User: What surface does this nanobody cover on its target, a thioredoxin from Betaproteobacteria?

Target: MGPLRLAALAAFALAAATATAEPGPSGQLALATNLQADGQEARGRKAPVVILFSLPGCPYCEIVRRSHLLPMLRDPKAAPVIVRQIDVDSDQAVVGFDGKATTHAAIARAHDVRAVPVVAFWDGDGRPLADPLRGMLLPDFYSAYLDSAIESARARLAGRR

Starting nanobody: DVQLVESGGGLVQAGGSLGLSCAASGTIPKSNFMGWYRQAPGKQREMVATSDEDGDTIYADSAKGRFTISRDNAKNTVYLQMNSLKPEDTAVYYCNYSVAGGGLILGAYWGQGTQVTVSS

Structure prediction before any mutation:
């Protein structure tokens, strides 16, 4: 006499993945090291890749990081986003979206970023989803510009105009 | 071109105070930030405090309430008063002069750095 085994169908709750980019040391964003891996994550999560182009000694870049990008990443109610920093004068190695080795400086040159801050909004292949934010001309409205650009990027990822 | 000369670093016991000074000379652009950054061994350079030409200031969280930046535009000089110093404040402190325009940083100049050492 063998025991009768009952196959039970278990409903699996789909856990929503929260968008988290691991920040570096206090007040810093994660530097880009592997944009191919970041791009794969972005596609899987249907999230934009947000790039801060920065330099040391940039007070506007500090405001963008501290007052806008880091708070966005720490908001548990925020939709998924991947945020990385590129230092425009740095020879730091990075794997590009195509899987090839390059540098932060070479990426900045390829995108004609000579002054900072610039915030870019890319898909998982490094293609633009929205116009970049160049500089901090209207600091009181920067959050609105950032939110609008991310919403446009998400709409394009979803196939909306 | 802008040249920067820092002074005021040294050795101090924990809880002590130091004042840093940095004088800028040469061709001084109208729109700028002057400030202090620091770098501890094995760490990236980080902002401590910065001031624009109108005296509007930005402080790192680690500096708030302990450090005060001020500037004298007539002398093109920026000061950092550091109080209640901790061993974790030990670093090379760099003066920075950043050229601003259109909400962008267009270029920057750095001092040679001055060592601050806080003994426990």
């Amino acid at each position: 006499m063998g025991p009768l085994r009952l196959a039970a169908l278990a409903a699996f709750a789909l856990a929503a993945a929260t968008a988290t980019a691991e920040p570096g040391p206090s007040g810093q964003l994660a530097l880009a090291t592997n944009l191919q891996a970041d791009g794969q994550e972005a596609r899987g999560r249907k999230a934009p890749v947000v790039i801060l182009f920065s330099l040391p000694g940039c007070p506007y870049c500090e405001i963008v990081r501290r007052s806008h990008l880091l708070p966005m990443l720490r908001d548990p109610k925020a939709a998924p986003v991947i945020v990385r920093q590129i230092d425009v004068d740095s020879d730091q190695a990075v794997v590009g979206f195509d899987g090839k080795a390059t540098t932060h400086a070479a990426i900045a040159r390829a995108h004609d970023v000579r002054a900072v801050p610039v915030v870019a909004f890319w898909d998982g292949d490094g293609r633009p989803l929205a116009d970049p934010l160049r500089g901090m001309l209207l600091p009181d409205f920067y959050s609105a510009y950032l939110d609008s650009a991310i919403e446009s990027a998400r709409a394009r990822l979803a196939g909306r105009r | 071109d802008v040249q920067l000369v820092e002074s005021g670093g040294g050795l101090v016991q924990a809880g002590g105070s130091l004042g840093l000074s940095c004088a800028a000379s040469g061709t001084i652009p109208k729109s700028n930030f002057m400030g202090w950054y620091r770098q501890a061994p094995g760490k990236q350079r980080e902002m401590v405090a910065t001031s624009d030409e109108d005296g509007d200031t930005i402080y790192a969280d680690s500096a708030k309430g302990r450090f005060t930046i001020s500037r004298d535009n007539a002398k093109n000089t920026v000061y950092l008063q550091m109080n209640s110093l901790k061993p974790e404040d030990t670093a090379v402190y760099y003066c920075n002069y950043s050229v601003a325009g259109g909400g962008l940083i267009l270029g920057a100049y750095w001092g040679q750095g001055t060592q601050v050492t806080v003994s426990s």

Expert: It covers the target's P56–Y60 segment, the helix continuing through E62, I63 and R66, and loops at A115–P117 and G135–M136. Numbering runs sequentially along each chain, without an antibody scheme. All structures here, and all verdicts on stronger, weaker or unchanged binding, are computed rather than measured.

User: What does S98V do in the binder's CDR3?

Expert: The variant is predicted to bind much more weakly. Serine hydrogen-bonds to the backbone of target G57, whereas valine, lacking a hydroxyl, only rests against target P59. The lost bond or the branched shape may be responsible.

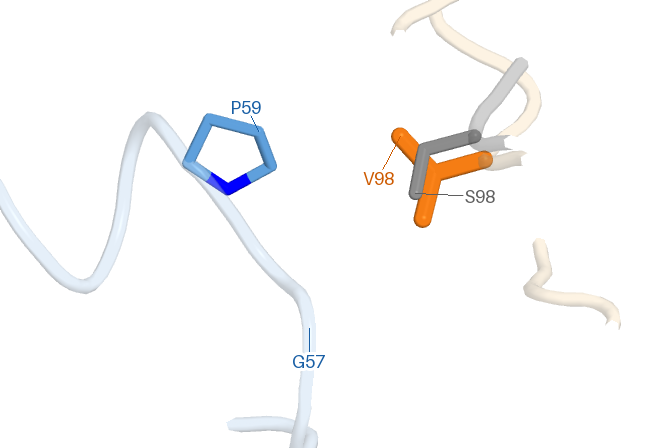
S98V near target G57 and P59, with the old side chain gray, the new one orange and target residues blue. Each close-up shows one of several predicted models, with close polar atoms joined by dashes; a bond that most other predictions lack is treated as absent in the text.

User: And F33W+I105G?

Expert: It ranks far lower, and its placement is too uncertain to read contacts from. Originally, F33 in CDR1 and I105 in CDR3 both touch target P59 and Y60, with I105 also meeting C58. Glycine probably leaves a gap, while tryptophan may crowd the site.

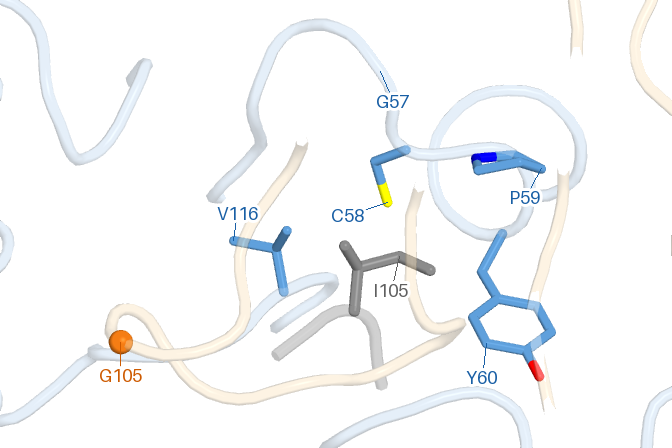
I105G, laid onto the earlier design's pose, with target C58, P59, Y60 and V116.

User: What about F33Y+Y59F+A100L?

Expert: Predicted binding is much weaker. Binder positions 33 and 100 keep their partners, while position 59 in CDR2 loses its hydrogen bond to target R66. That bond uses the binder's backbone, so the missing hydroxyl is no direct explanation.

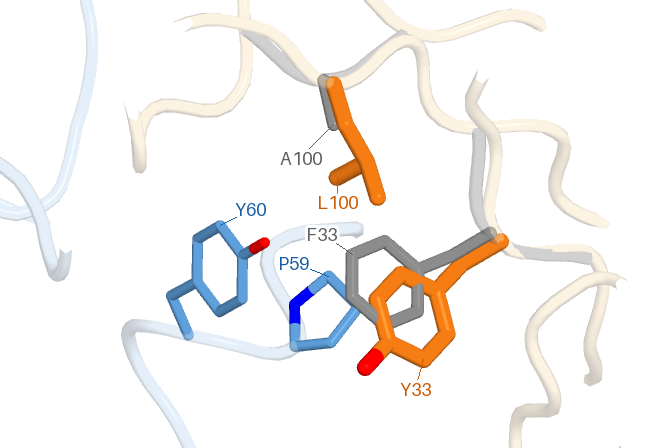
F33Y and A100L beside target P59 and Y60.

User: How does A100V+L104F+I105F fare?

Expert: It ranks higher and becomes the best design so far. Binder V100 adds target P59 to its Y60 contact, and F104 trades target P117 for R134. F105 gives up target Y60 but reaches L55, G57 and V116, keeping its backbone hydrogen bond with V116. Larger nonpolar side chains plausibly fill this surface better, though no single change can take the credit.

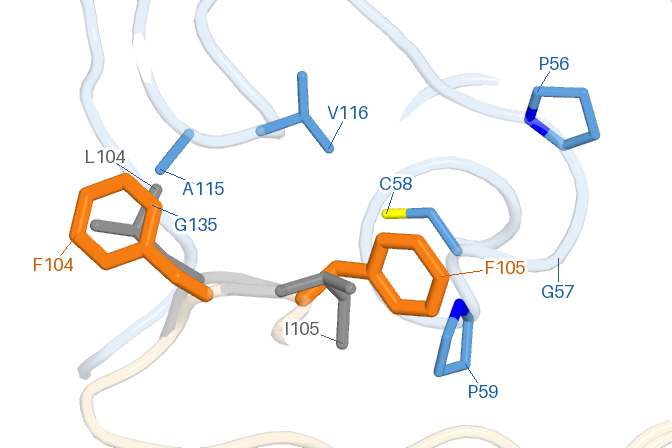
I105F and L104F among target G57, C58, P59, A115, V116 and G135.

User: Next, N96Q?

Expert: This variant is predicted to bind more tightly, so the change is carried forward. At the base of CDR3, asparagine only grazes target G57. Glutamine, one carbon longer, hydrogen-bonds to its backbone, and that reach appears useful even though binder S98 loses its own bond there.

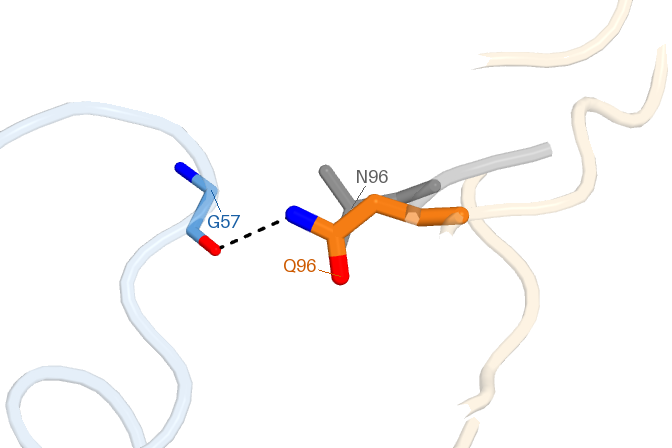
N96Q beside target G57.

User: What happens with F104W+F105L?

Expert: The ranking is essentially unchanged, and the best design so far stands. Binder W104 adds target V118, L105 loses target P59, and the bond to target G57 passes from Q96 back to S98. Gains and losses may cancel, or both positions may tolerate some other bulky side chains.

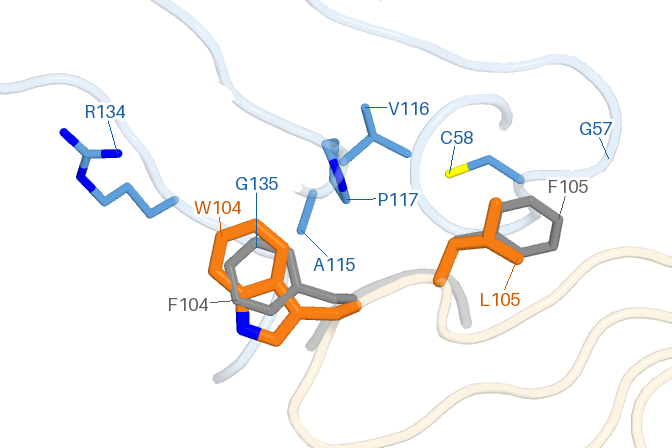
F105L and F104W with target G57, C58, A115, V116 and R134.

User: And T50E+S98T?

Expert: It ranks lower. Position 50 in CDR2 goes from brushing target P59 to lying against it, T98 keeps serine's contact with that proline, and framework W110 loses target G57. A charge beside a nonpolar ring may be costly, as may branching at 98, which threonine shares with valine.

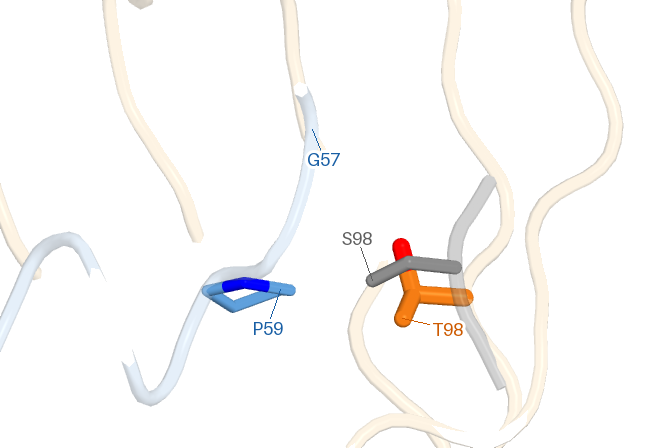
S98T near target G57 and P59.

User: What of G102F+G103I+F105V?

Expert: The prediction is for much weaker binding. Binder position 102 stays marginal, and I103 adds contacts with target G135, M136 and L137 while keeping its backbone bond to M136. V105 retains the backbone bond to target V116, but its side chain reaches only C58. Underfilling that site is a likely cost, and losing flexible glycines could be another.

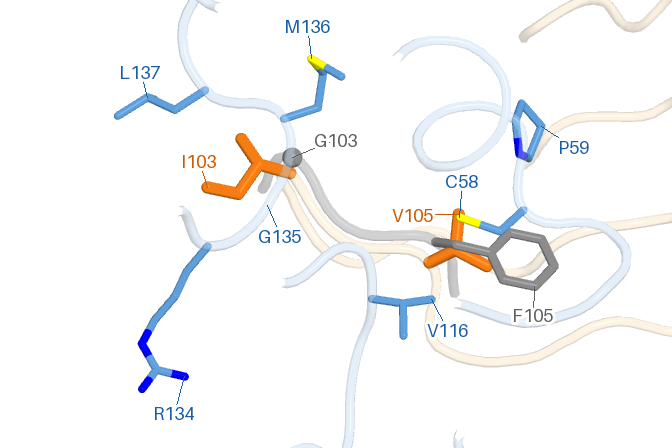
F105V and G103I with target C58, V116, G135, M136 and L137.

User: How about S98R+G103P+F104L?

Expert: This ranks far lower, with no dependable binding arrangement. Proline lacks the backbone NH that binder G103 may use to bond with target M136, and arginine may be too large beside target P59. Both explanations are conjecture.

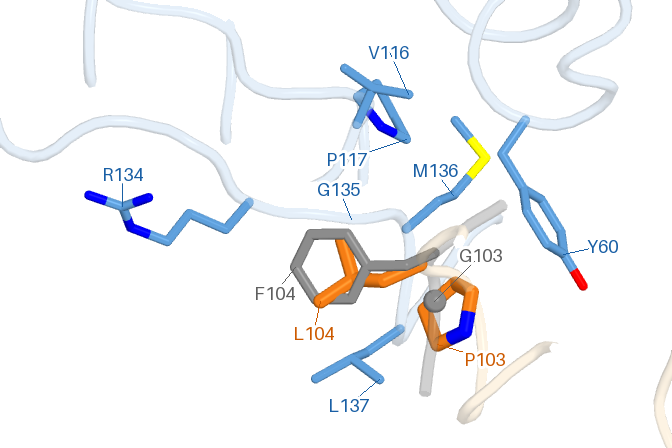
F104L and G103P near target V116, G135 and M136.

User: What does I28L+I58L do?

Expert: Tighter binding is predicted, making this the best design so far. Position 28 in CDR1 has no lasting target contact either way. In CDR2, I58 touches only target I63, while L58 also meets E62 and R66. Leucine branches farther from the backbone, which may suit this helix, though an indirect effect of L28 remains possible.

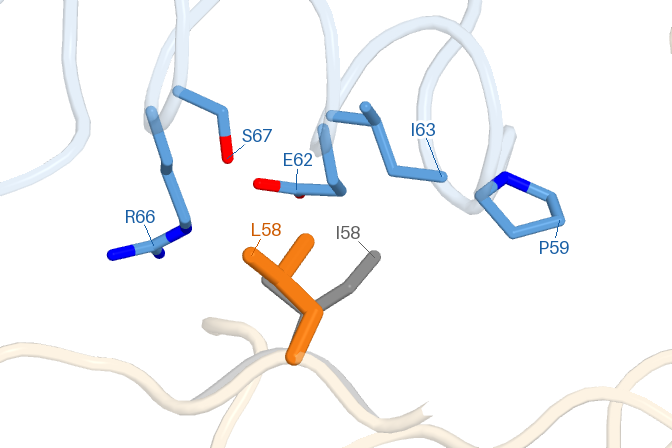
I58L against target E62, I63 and R66.

User: And F33Y+G103M+F105V?

Expert: It ranks much lower. Binder Y33 loses the contact phenylalanine now has with target I63, V105 again shrinks back to C58, and L58 loses E62 and R66. M103 gains contacts along target G135–L137, but these evidently do not compensate.

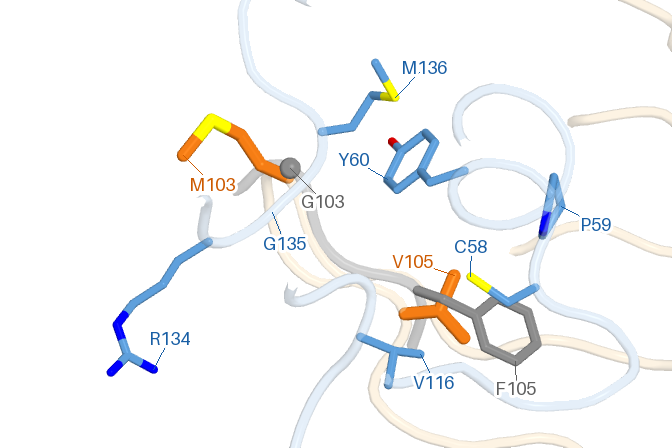
F105V and G103M with target C58, P59, V116, G135 and M136.

User: What about G102Y alone?

Expert: Predicted binding stays about level, and the change is not kept. Tyrosine, like glycine, merely skims target L137, so the ring seems to find little to hold.

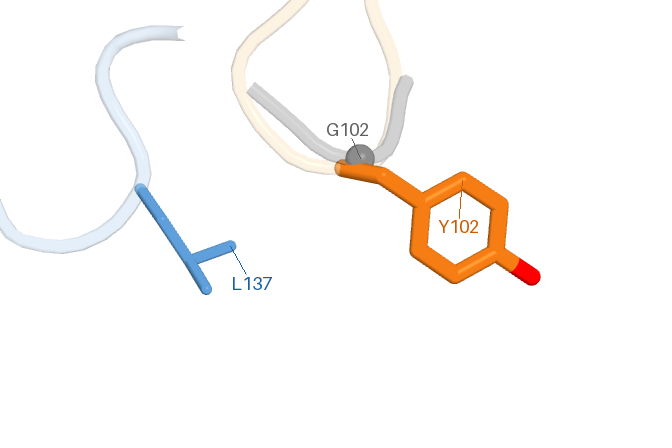
G102Y near target L137.

User: How does F104L+F105I compare?

Expert: It is predicted to bind far more weakly. With these starting residues restored, position 104 loses target R134, and 105 loses L55, G57 and its side-chain contact with V116 while regaining Y60. Binder K64 also approaches target R66, a like charge. Since V100 remains, this supports the value of the phenylalanines as a pair.

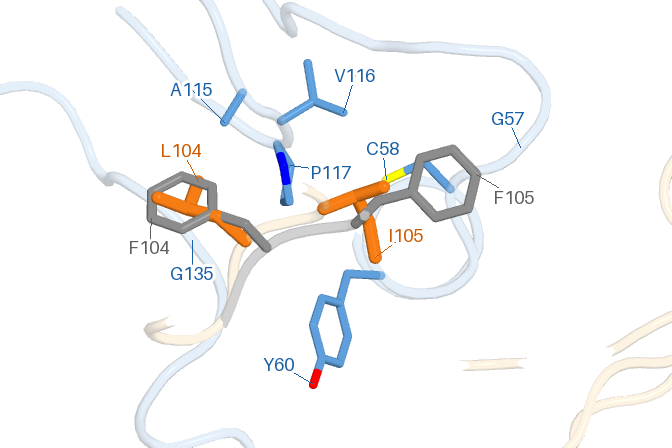
F105I and F104L with target G57, C58, Y60, A115 and V116.

User: And T50V+L58I+G102V?

Expert: The variant ranks lower. Binder positions 50 and 102 remain at the fringe, while I58 loses target E62 and R66, keeping I63. That fits a preference for leucine, without isolating it.

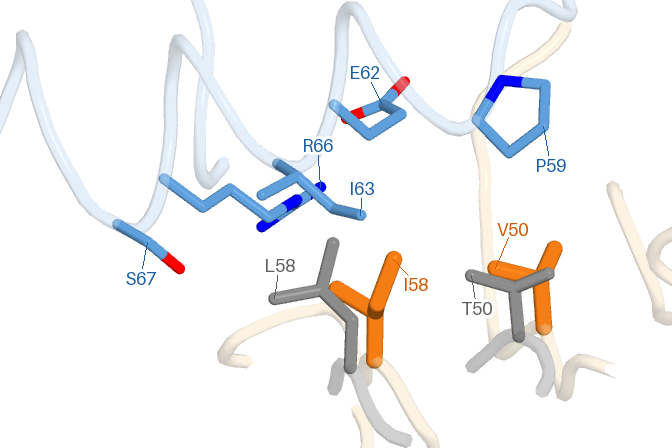
L58I and T50V near target P59, E62, I63 and R66.

User: What happens with S98N+G103T+F104L?

Expert: Much weaker binding is expected, and the model cannot place the binder reliably. The changes affect residues that meet target P59, M136 and the A115 loop, but no contacts are available to show which matters most.

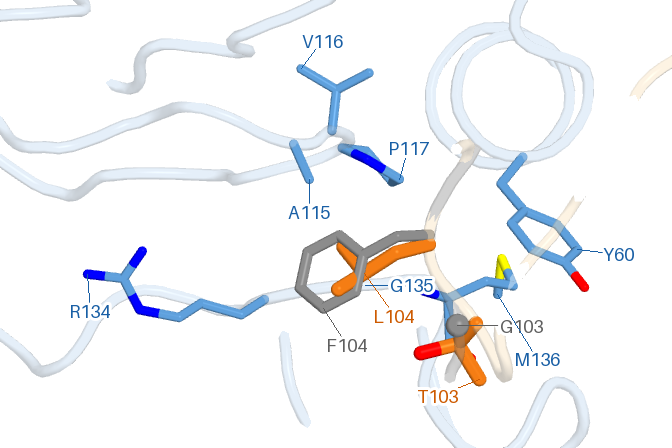
F104L and G103T near target A115, V116, G135 and M136.

User: What about L58Q+Y59I?

Expert: It ranks lower. Binder Q58 keeps target I63 and hydrogen-bonds to S67, but loses E62 and R66. Position 59 only brushes target R66 before and after. The new polar bond may be worth less than leucine's broader fit.

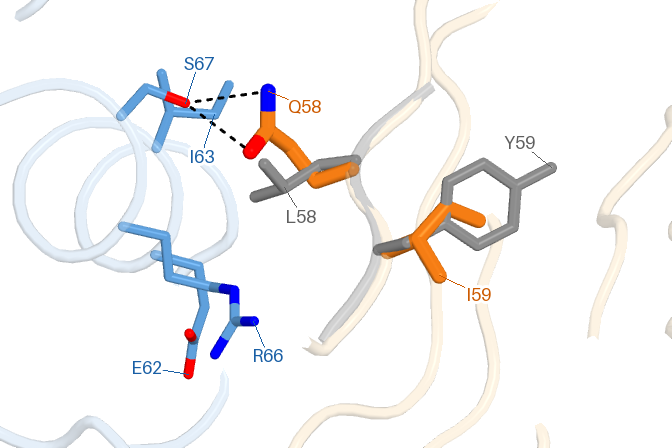
L58Q and Y59I beside target E62, I63, R66 and S67.

User: Which design comes out best overall?

Expert: The one carrying I28L+I58L+N96Q+A100V+L104F+I105F. It ranks far above the start, and its interface is predicted with confidence.

Final nanobody: DVQLVESGGGLVQAGGSLGLSCAASGTLPKSNFMGWYRQAPGKQREMVATSDEDGDTLYADSAKGRFTISRDNAKNTVYLQMNSLKPEDTAVYYCQYSVVGGGFFLGAYWGQGTQVTVSS

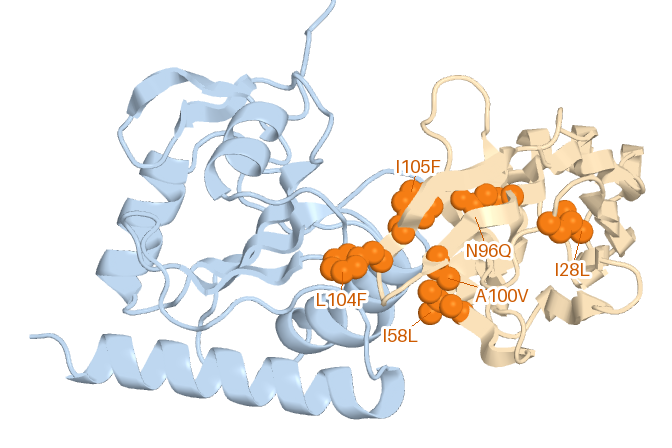
The final complex, with the target pale blue, the binder pale orange and side chains that differ from the start as orange spheres.

User: So what does this target want from a binder?

Expert: The predictions favor a bulky, nonpolar CDR3 anchored by backbone hydrogen bonds from binder 103 to target M136 and from 105 to V116. Phenylalanines suit 104 and 105, covering the target's A115, V116, R134 and G135 and its L55–P59 stretch, although tryptophan and leucine together do about as well. Glutamine at binder 96 reaches the backbone of target G57, while F33, small S98 and V100 surround target P59 and Y60. Leucine at binder 58 spans the target helix. Framework residues complete the interface: Y37 and W110 meet target G57, M47 meets E62 and R66, and D61 forms a salt bridge with R74 and a hydrogen bond with S26.

The predictions disfavor valine at binder 98 and a return to leucine and isoleucine at 104 and 105. Every variant that replaces F33, S98 or G103, or puts valine or glycine at 105, also ranks lower, though nearly all carry several changes, so those warnings are less certain.